Interviewer: The target is a GrpB family protein from the Parcubacteria group: MVGLKRGMVKLVPHNPEWDELFQSERMKLLKVFGDLVVDIQHIGSTAIPTIPAKPIIDIAILVKLLKEVNNYVEKIGRLGYQKKQENRPERLFFTKGPEDNRIVYLHVGDDSTNYIKDMILFRDYLIQNPREAKRYADFKQELAEKFADNREPYTAAKEKFVQEAIDRAKASR

The starting binder is a nanobody: QVQLVESGGGLVQPGRSLRLSCAASGYPVSFFAMAWYRQAPGKQRELVASITIVGSTKYADSVKGRFTISRDNGKNTVYLQMNSLKPEDTAVYYCNVYFRLYWGQGTQVTVSS

Backbone model:
């Protein structure tokens, strides 16, 4: 099962079918982006088998040059993705699914920043560090219970934890 | 989880060739952007060559024209063909999924007369 209403904070147990959904989307995205692609990876909590997650698949695409992605927005749209307006030069962000059933978040970046690298590092760090993964899972569960109908404090606290974990991963390697 | 094992290093004379292999298991190597890196004594690890999930390649200036990265999906293996080797190519060579921080043991290449 995948999909969550926009603005909700609900965590569900890991579902092995999330990888299958990622692989299906990966093949479609490969066809659209073509030679612009460097890499496409499943990221975020749905890519970490040992923890619960919001049932929305996070996909990272590393491209050769981020500014060229704007030439693909129409083709990406034919796959059901909608580009979101942001003041963030490190990424382009797309969503798939209507507001009452978000199913994919697509993160697109290039080598000019560490955005994509850091999301991959965070995933890999938690996969290799079960105690940290459990800390993150317990932390998210507490936040979801506390802020069930108020996503902004949930997101802010989660982002701080994520950045601190990335900093630890970089320092230990 | 993809597991990677480097092999094919050795001691060779300048001007000779070697082919390094990066055997993958656990997941298809074609699902990842792959790269070869090297680290000479006292130096930082550097990117040598990379291949995207669609087969596009990129090379460090110091090896361009001499080294070729390739992928054999049937054998689940990535190769680095190293021609016209120079003493400056002496290093431990590592293959990895692009941008991953965790490394294997690598394979030693020594170019010396």
């Amino acid at each position: 099962m995948v999909g969550l209403k926009r603005g909700m904070v609900k965590l569900v147990p890991h579902n092995p079918e999330w990888d299958e959904l990622f692989q299906s989307e990966r093949m479609k995205l490969l066809k659209v982006f073509g030679d612009l692609v460097v890499d496409i990876q499943h990221i975020g909590s749905t890519a970490i088998p040992t923890i619960p997650a919001k049932p929305i698949i996070d996909i990272a695409i590393l491209v050769k040059l981020l500014k060229e992605v704007n030439n693909y927005v129409e083709k990406i749209g034919r796959l059901g993705y909608q580009k979101k307006q942001e003041n963030r030069p490190e990424r382009l962000f797309f969503t798939k699914g209507p507001e009452d059933n978000r199913i994919v978040y697509l993160h697109v970046g290039d080598d000019s920043t560490n955005y994509i690298k850091d999301m991959i590092l965070f995933r890999d760090y938690l996969i290799q560090n079960p105690r940290e993964a459990k800390r993150y899972a317990d932390f998210k569960q507490e936040l979801a219970e506390k802020f069930a109908d108020n996503r902004e404090p949930y997101t802010a606290a989660k982002e701080k934890f994520v950045q601190e974990a990335i900093d630890r991963a970089k320092a230990s390697r | 989880q993809v597991q990677l094992v480097e092999s094919g290093g050795g001691l060779v004379q300048p001007g000779r060739s070697l082919r390094l292999s990066c055997a993958a298991s656990g997941y298809p190597v074609s699902f990842f952007a792959m790269a070869w890196y090297r680290q000479a004594p006292g130096k930082q690890r550097e990117l040598v060559a990379s291949i995207t999930i669609v087969g596009s390649t990129k090379y460090a200036d110091s090896v361009k024209g001499r080294f070729t990265i390739s992928r054999d999906n049937g054998k689940n293996t990535v190769y680095l063909q190293m021609n016209s080797l120079k003493p400056e190519d002496t290093a431990v060579y590592y293959c990895n999924v692009y941008f991953r921080l965790y490394w294997g043991q690598g394979t030693q290449v020594t170019v010396s007369s």

Where do they meet?

Designer: With each chain numbered sequentially, the binder's CDR1 and CDR2 loops meet the target's V38–I40 strand and nearby helical residues Q23, R26 and L30. CDR3 reaches target L62, K117, L121 and R173. All structures here are computed rather than measured, as is every verdict on whether binding rises, falls or holds.

Interviewer: The first round makes F31->H and F99->L. Is affinity enhanced over the start?

Designer: Yes, predicted affinity is enhanced, and this becomes the baseline. H31 keeps the phenylalanine's contact with target R26 but drops Q23, while L99 keeps target K117 but drops L62. Smaller side chains may fit more comfortably, though the contacts don't explain the gain.

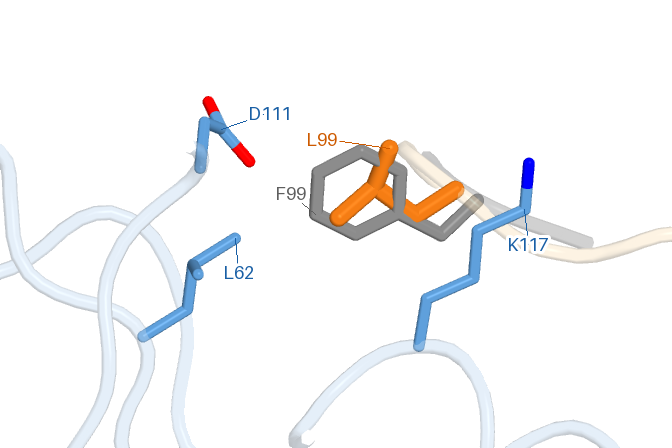
F99->L near target L62 and K117, with the old side chain gray, the new one orange and target residues blue. Each close-up shows one of several predicted models, with close polar atoms joined by dashes; the description keeps to bonds found in a majority of the models.

Interviewer: True or false: with I53->T and Y102->L, the nanobody binds less tightly than the baseline.

Designer: True, predicted binding is far weaker. I53 nestles among target L30, V37, D39 and I40, its backbone hydrogen-bonded to that of V38, whereas binder Y102 only grazes target Q128. The variant has no reliable pose, but polar threonine plausibly suits that largely greasy patch poorly.

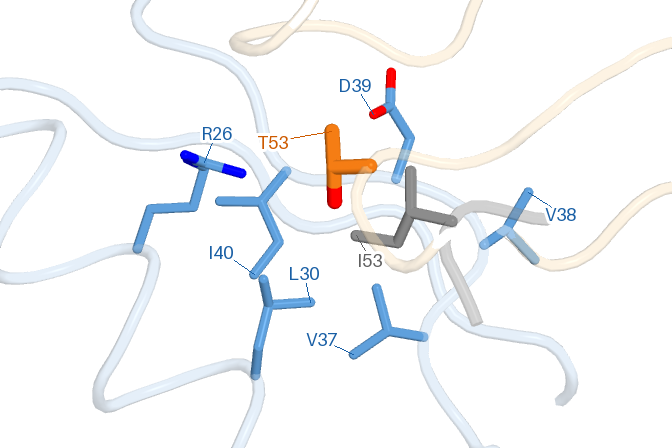
I53->T among target L30, V37, V38, D39 and I40.

Interviewer: Do A33->H and I53->L improve complementarity?

Designer: No, modelled binding worsens sharply, and the binder cannot be placed with confidence. A33 sits against target V38 and D39, with a backbone hydrogen bond to D39. Histidine may crowd that spot, or leucine's different branching may spoil the fit at 53.

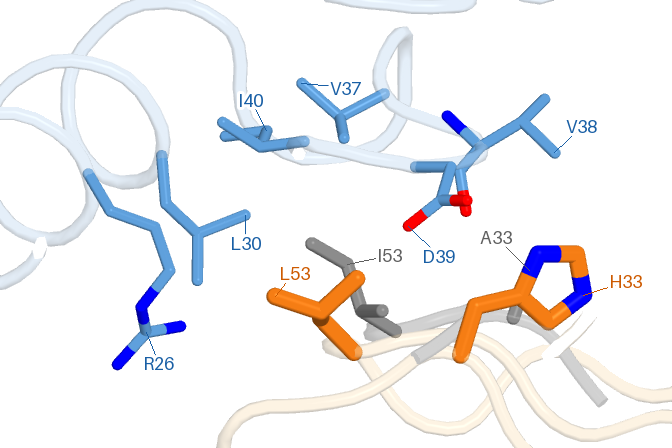
A33->H and I53->L beside target L30, V38 and D39.

Interviewer: Would A33->R, I53->T and Y98->R hurt the binder's grip?

Designer: Yes, they are expected to weaken it. Y98 lies against target V38 and L62 and hydrogen-bonds to D111, so all three edits put polar or charged groups at packing positions. The new arrangement is uncertain, and no edit can be singled out.

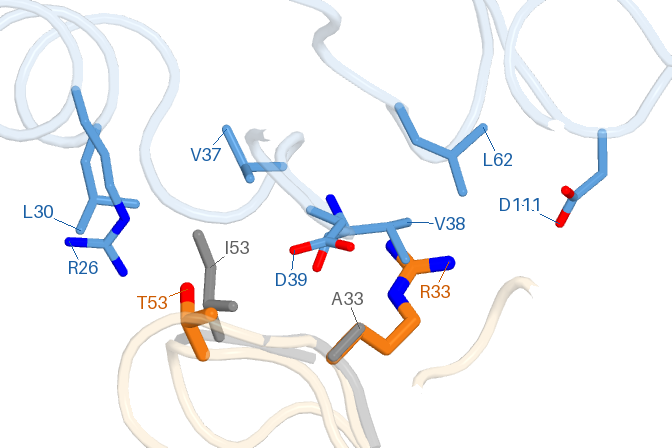
I53->T and A33->R near target V38 and D39, with the variant laid onto the baseline's pose.

Interviewer: With H31->N, T52->I and V54->Y, does it bind more tightly?

Designer: No, less tightly, the prediction says. In the baseline, H31 rests on target R26, T52 rests on target V38, and V54 skims the target's G34–V37 loop. Extra bulk in CDR2 could be the trouble, but there is no dependable pose to confirm it.

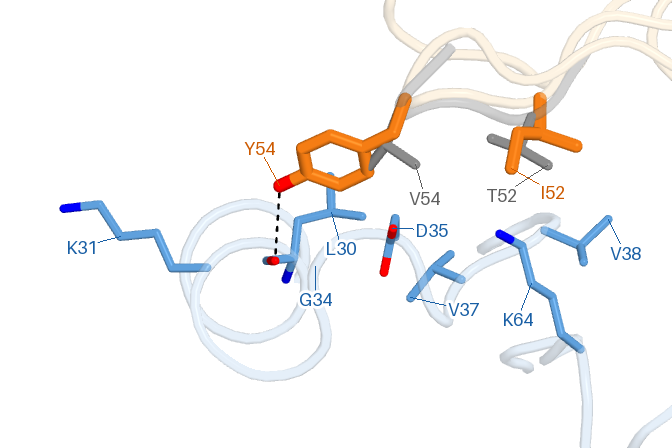
V54->Y and T52->I near target G34, D35, V37 and V38.

Interviewer: Does the A33->Y, R100->Y variant show enhanced affinity?

Designer: No, computed affinity is greatly diminished. A large ring replaces the methyl beside target V38 and D39, and position 100 gives up the charge behind its salt bridge to target D124. Either could matter, since the new contacts are unresolved.

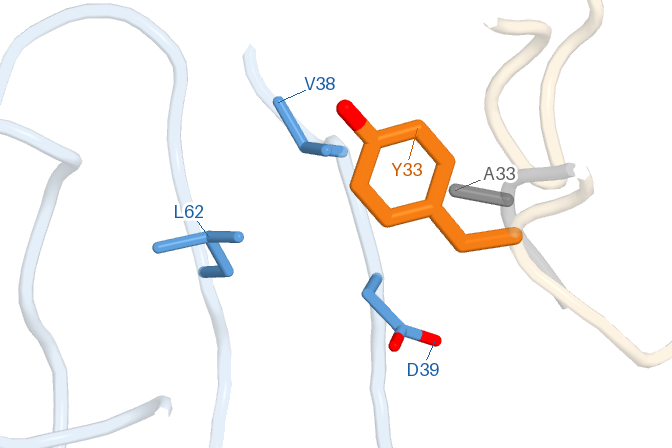
A33->Y beside target V38, D39 and L62.

Interviewer: True or false: T52->R with L101->I loosens binding.

Designer: True, by a wide predicted margin, and no convincing pose emerges. Long, charged arginine may not fit where threonine meets target V38. Isoleucine, branching nearer the backbone, might also disturb the packing that L101 has with target L121 and R173.

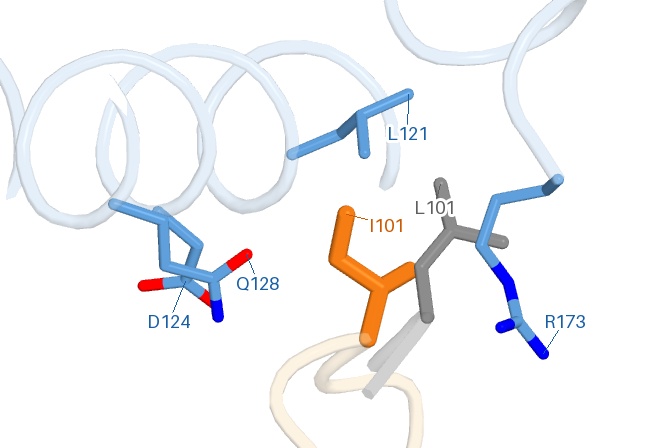
L101->I near target L121 and R173.

Interviewer: Do F32->M and L101->W improve the fit at the interface?

Designer: Yes, predicted binding improves greatly, and both join the baseline. W101 keeps leucine's contacts with target L121 and R173 and adds K117 and K170. It also hydrogen-bonds to the K117 backbone and, through its own backbone, to R173. M32 only brushes target D39 and Q41, where phenylalanine leaned on Q41. Elsewhere, binder L99 gains contact with target D39, and binder Y102 a hydrogen bond to target Q128. Tryptophan's broad ring and NH donor offer a plausible explanation, although neither edit appears alone.

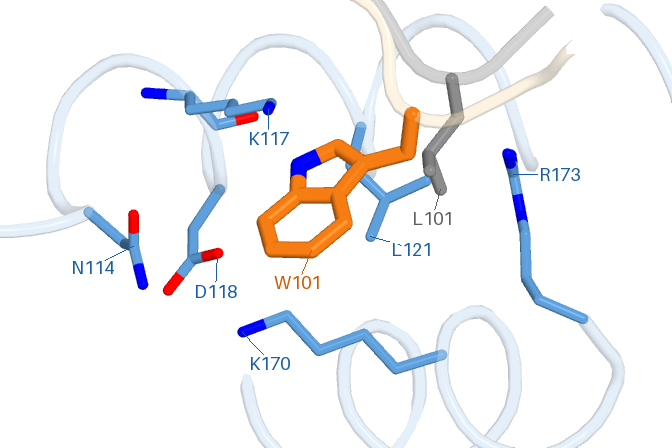
L101->W among target K117, L121, K170 and R173.

Interviewer: Would I53->V and S56->E weaken the hold on the target?

Designer: Yes, the modelled hold is weaker. V53 preserves the backbone bond to target V38 and contact with D39, but loses L30, V37 and I40. S56 hydrogen-bonds to target D35 and K64; glutamate makes a salt bridge with K64 but brings negative charge near D35. Lost packing and repulsion may both contribute.

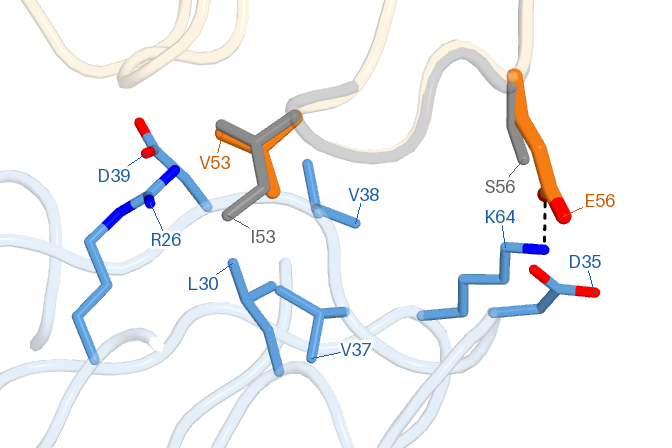
I53->V and S56->E near target L30, D35, V38 and K64.

Interviewer: Does the variant with S30->G, R100->G and Y102->S bind more tightly than the baseline?

Designer: Yes, it is predicted to, and it becomes the baseline. Position 30 grazes target R26 before and after. R100 by now only skims target K117 and D124, and glycine makes no lasting contact. S102 gives up tyrosine's packing and hydrogen bond with target Q128 and merely brushes R173. These losses don't explain the improvement; perhaps the loops settle more easily.

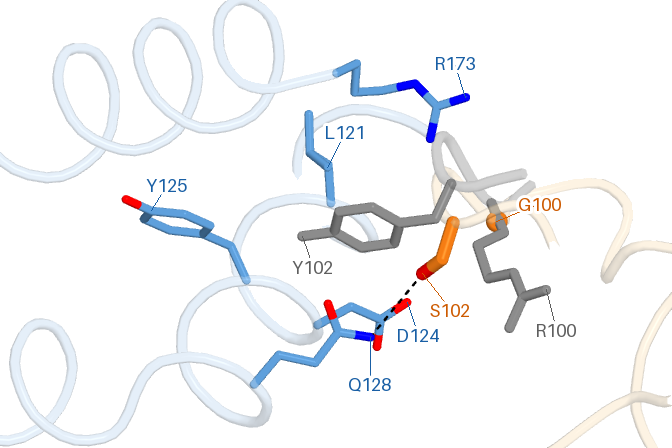
Y102->S and R100->G near target D124, Q128 and R173.

Interviewer: Is affinity enhanced by T52->I, Y98->W and W101->Q?

Designer: No, it falls steeply in the prediction, leaving the pose in doubt. Glutamine lacks the ring that W101 lays against target L121 and R173, and W98 lacks tyrosine's hydroxyl for target D111. Position 52 also grows beside target V38, so the blame cannot be apportioned.

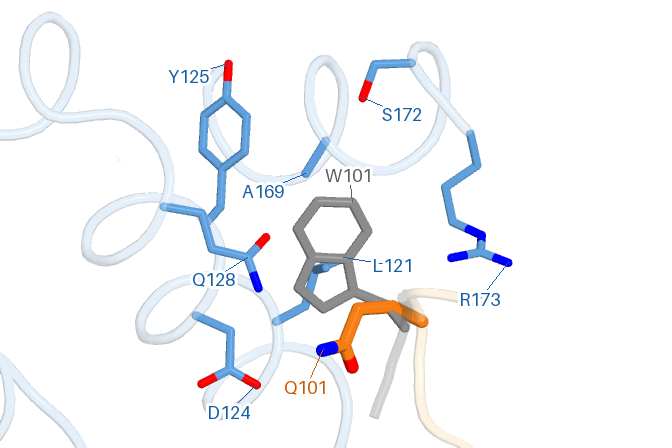
W101->Q near target L121 and R173, with the variant laid onto the baseline's pose.

Interviewer: True or false: I53->F, S56->Q and L99->E make binding less tight.

Designer: True, computed binding is much weaker, and the binder sits differently. F53 leaves isoleucine's patch for target R26 and Q41, and Q56 loses serine's hydrogen bonds. L99 touches target D39, L62, K117 and I120 in the baseline, whereas E99 pairs with target R173. Added bulk and charge may make the original pose untenable.

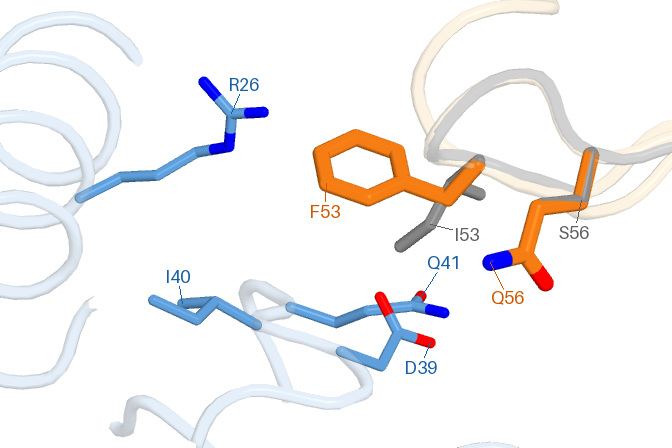
I53->F and S56->Q with target R26 and Q41, the old binder laid onto the new pose.

Interviewer: Do Y27->E and H31->E improve complementarity?

Designer: No, predicted binding is about unchanged, so the baseline stays. E27 loses a faint contact with target Q23. E31 rests on target R26 as histidine does, with no salt bridge evident despite their opposite charges. This edge seems tolerant.

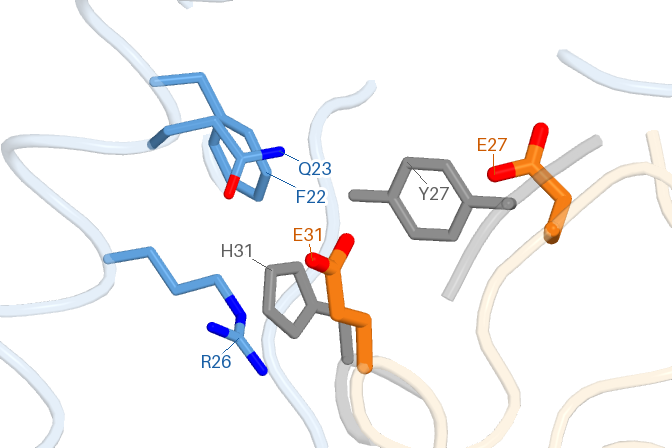
H31->E and Y27->E near target F22, Q23 and R26.

Interviewer: Would A33->G and S102->W hurt the grip?

Designer: Yes, severely, according to the prediction, and the binder's placement is unclear. Glycine removes the methyl against target V38 and D39 and loosens the backbone. Tryptophan may also be hard to accommodate where serine just reaches target R173.

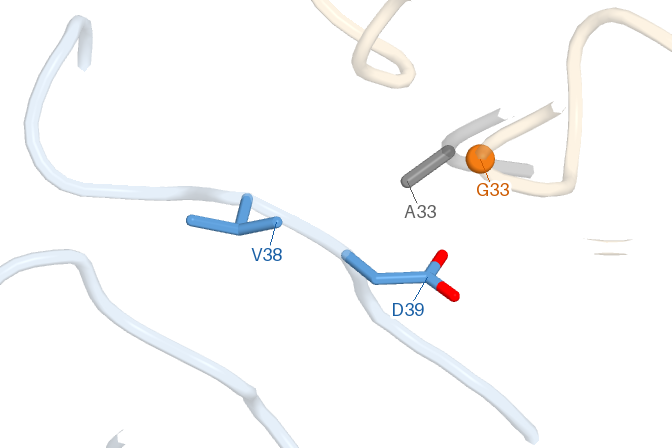
A33->G beside target V38 and D39.

Interviewer: Do Y98->R and L99->T give tighter binding?

Designer: No, modelled binding is far looser. R98 forms a salt bridge with target D111, but loses tyrosine's packing on V38 and L62 and approaches positively charged K117. T99 keeps target K117 and I120 while losing D39 and L62. The new charge pair apparently cannot offset those costs.

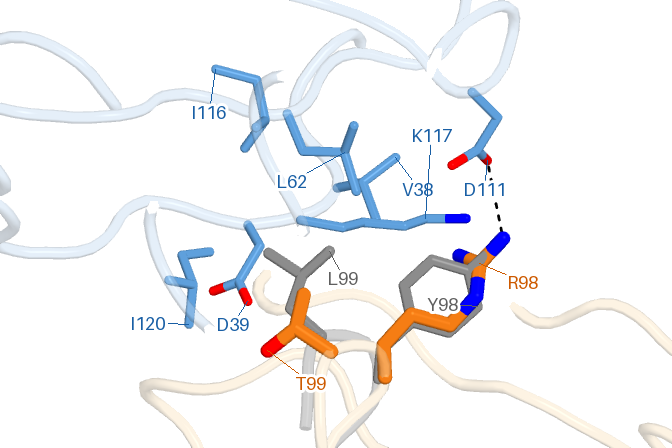
L99->T and Y98->R near target L62, D111, K117 and I120.

Interviewer: Does the M32->L, Y98->I, L99->M variant show enhanced affinity?

Designer: No, predicted affinity is much diminished. Position 32 stays peripheral, and M99 exchanges target D39 for I116. I98 scarcely reaches target V38 and L62 and loses the D111 hydrogen bond, while binder A33 loses its bond to target D39. This suggests that hydrophobicity alone is insufficient at 98, though the other edits may contribute.

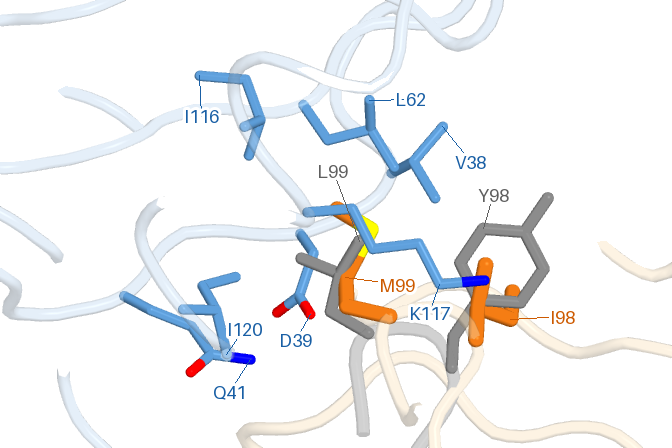
L99->M and Y98->I near target V38, D39, L62 and I116.

Interviewer: True or false: with G30->P and L99->F, binding is weaker than the baseline's.

Designer: True, it is expected to be far weaker. F99 touches the same target residues as leucine. P30 loses glycine's light contact with target R26, and binder H31 leaves R26 too, although binder V54 gains target L30. Rigid proline may distort CDR1, or phenylalanine may fit less well.

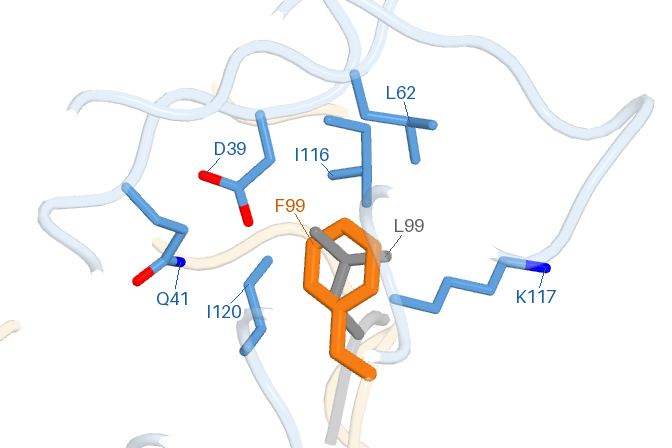
L99->F among target D39, L62, K117 and I120.

Interviewer: Which design comes out best overall?

Designer: The one from round ten, carrying S30->G, F31->H, F32->M, F99->L, R100->G, L101->W and Y102->S. It is predicted to bind far better than the start, with a confidently modelled interface: QVQLVESGGGLVQPGRSLRLSCAASGYPVGHMAMAWYRQAPGKQRELVASITIVGSTKYADSVKGRFTISRDNGKNTVYLQMNSLKPEDTAVYYCNVYLGWSWGQGTQVTVSS

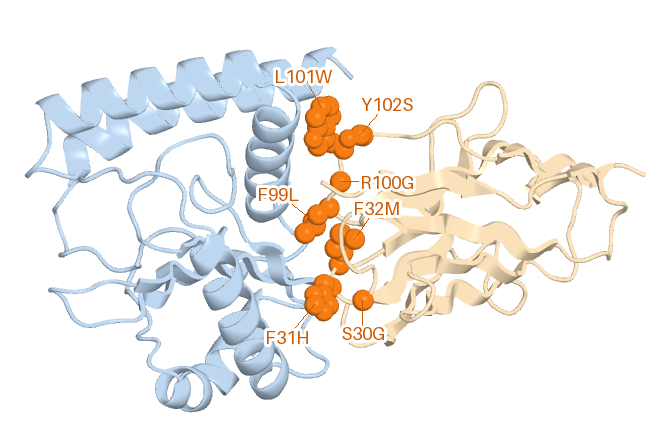
The final complex, with the target pale blue, the binder pale orange and side chains that differ from the start as orange spheres.

Interviewer: What does this target want from a binder?

Designer: Along the target's V38–I40 strand, the predictions favor small alanine at binder position 33, threonine at 52, and isoleucine at 53, which reaches across to target L30. Neutral serine at 56 suits the oppositely charged target pair D35 and K64.

In CDR3, they favor tyrosine at 98 to combine packing with a hydrogen bond to target D111, leucine at 99 against target L62 and I120, and tryptophan at 101 against target L121 and R173. Small residues serve at binder positions 30, 100 and 102, while 27 and 31 appear forgiving.

Because the edits come in groups, these preferences are inferences. The predictions argue against resizing 33 or 53, enlarging 52, and trading the packing at 98 and 99 for salt bridges.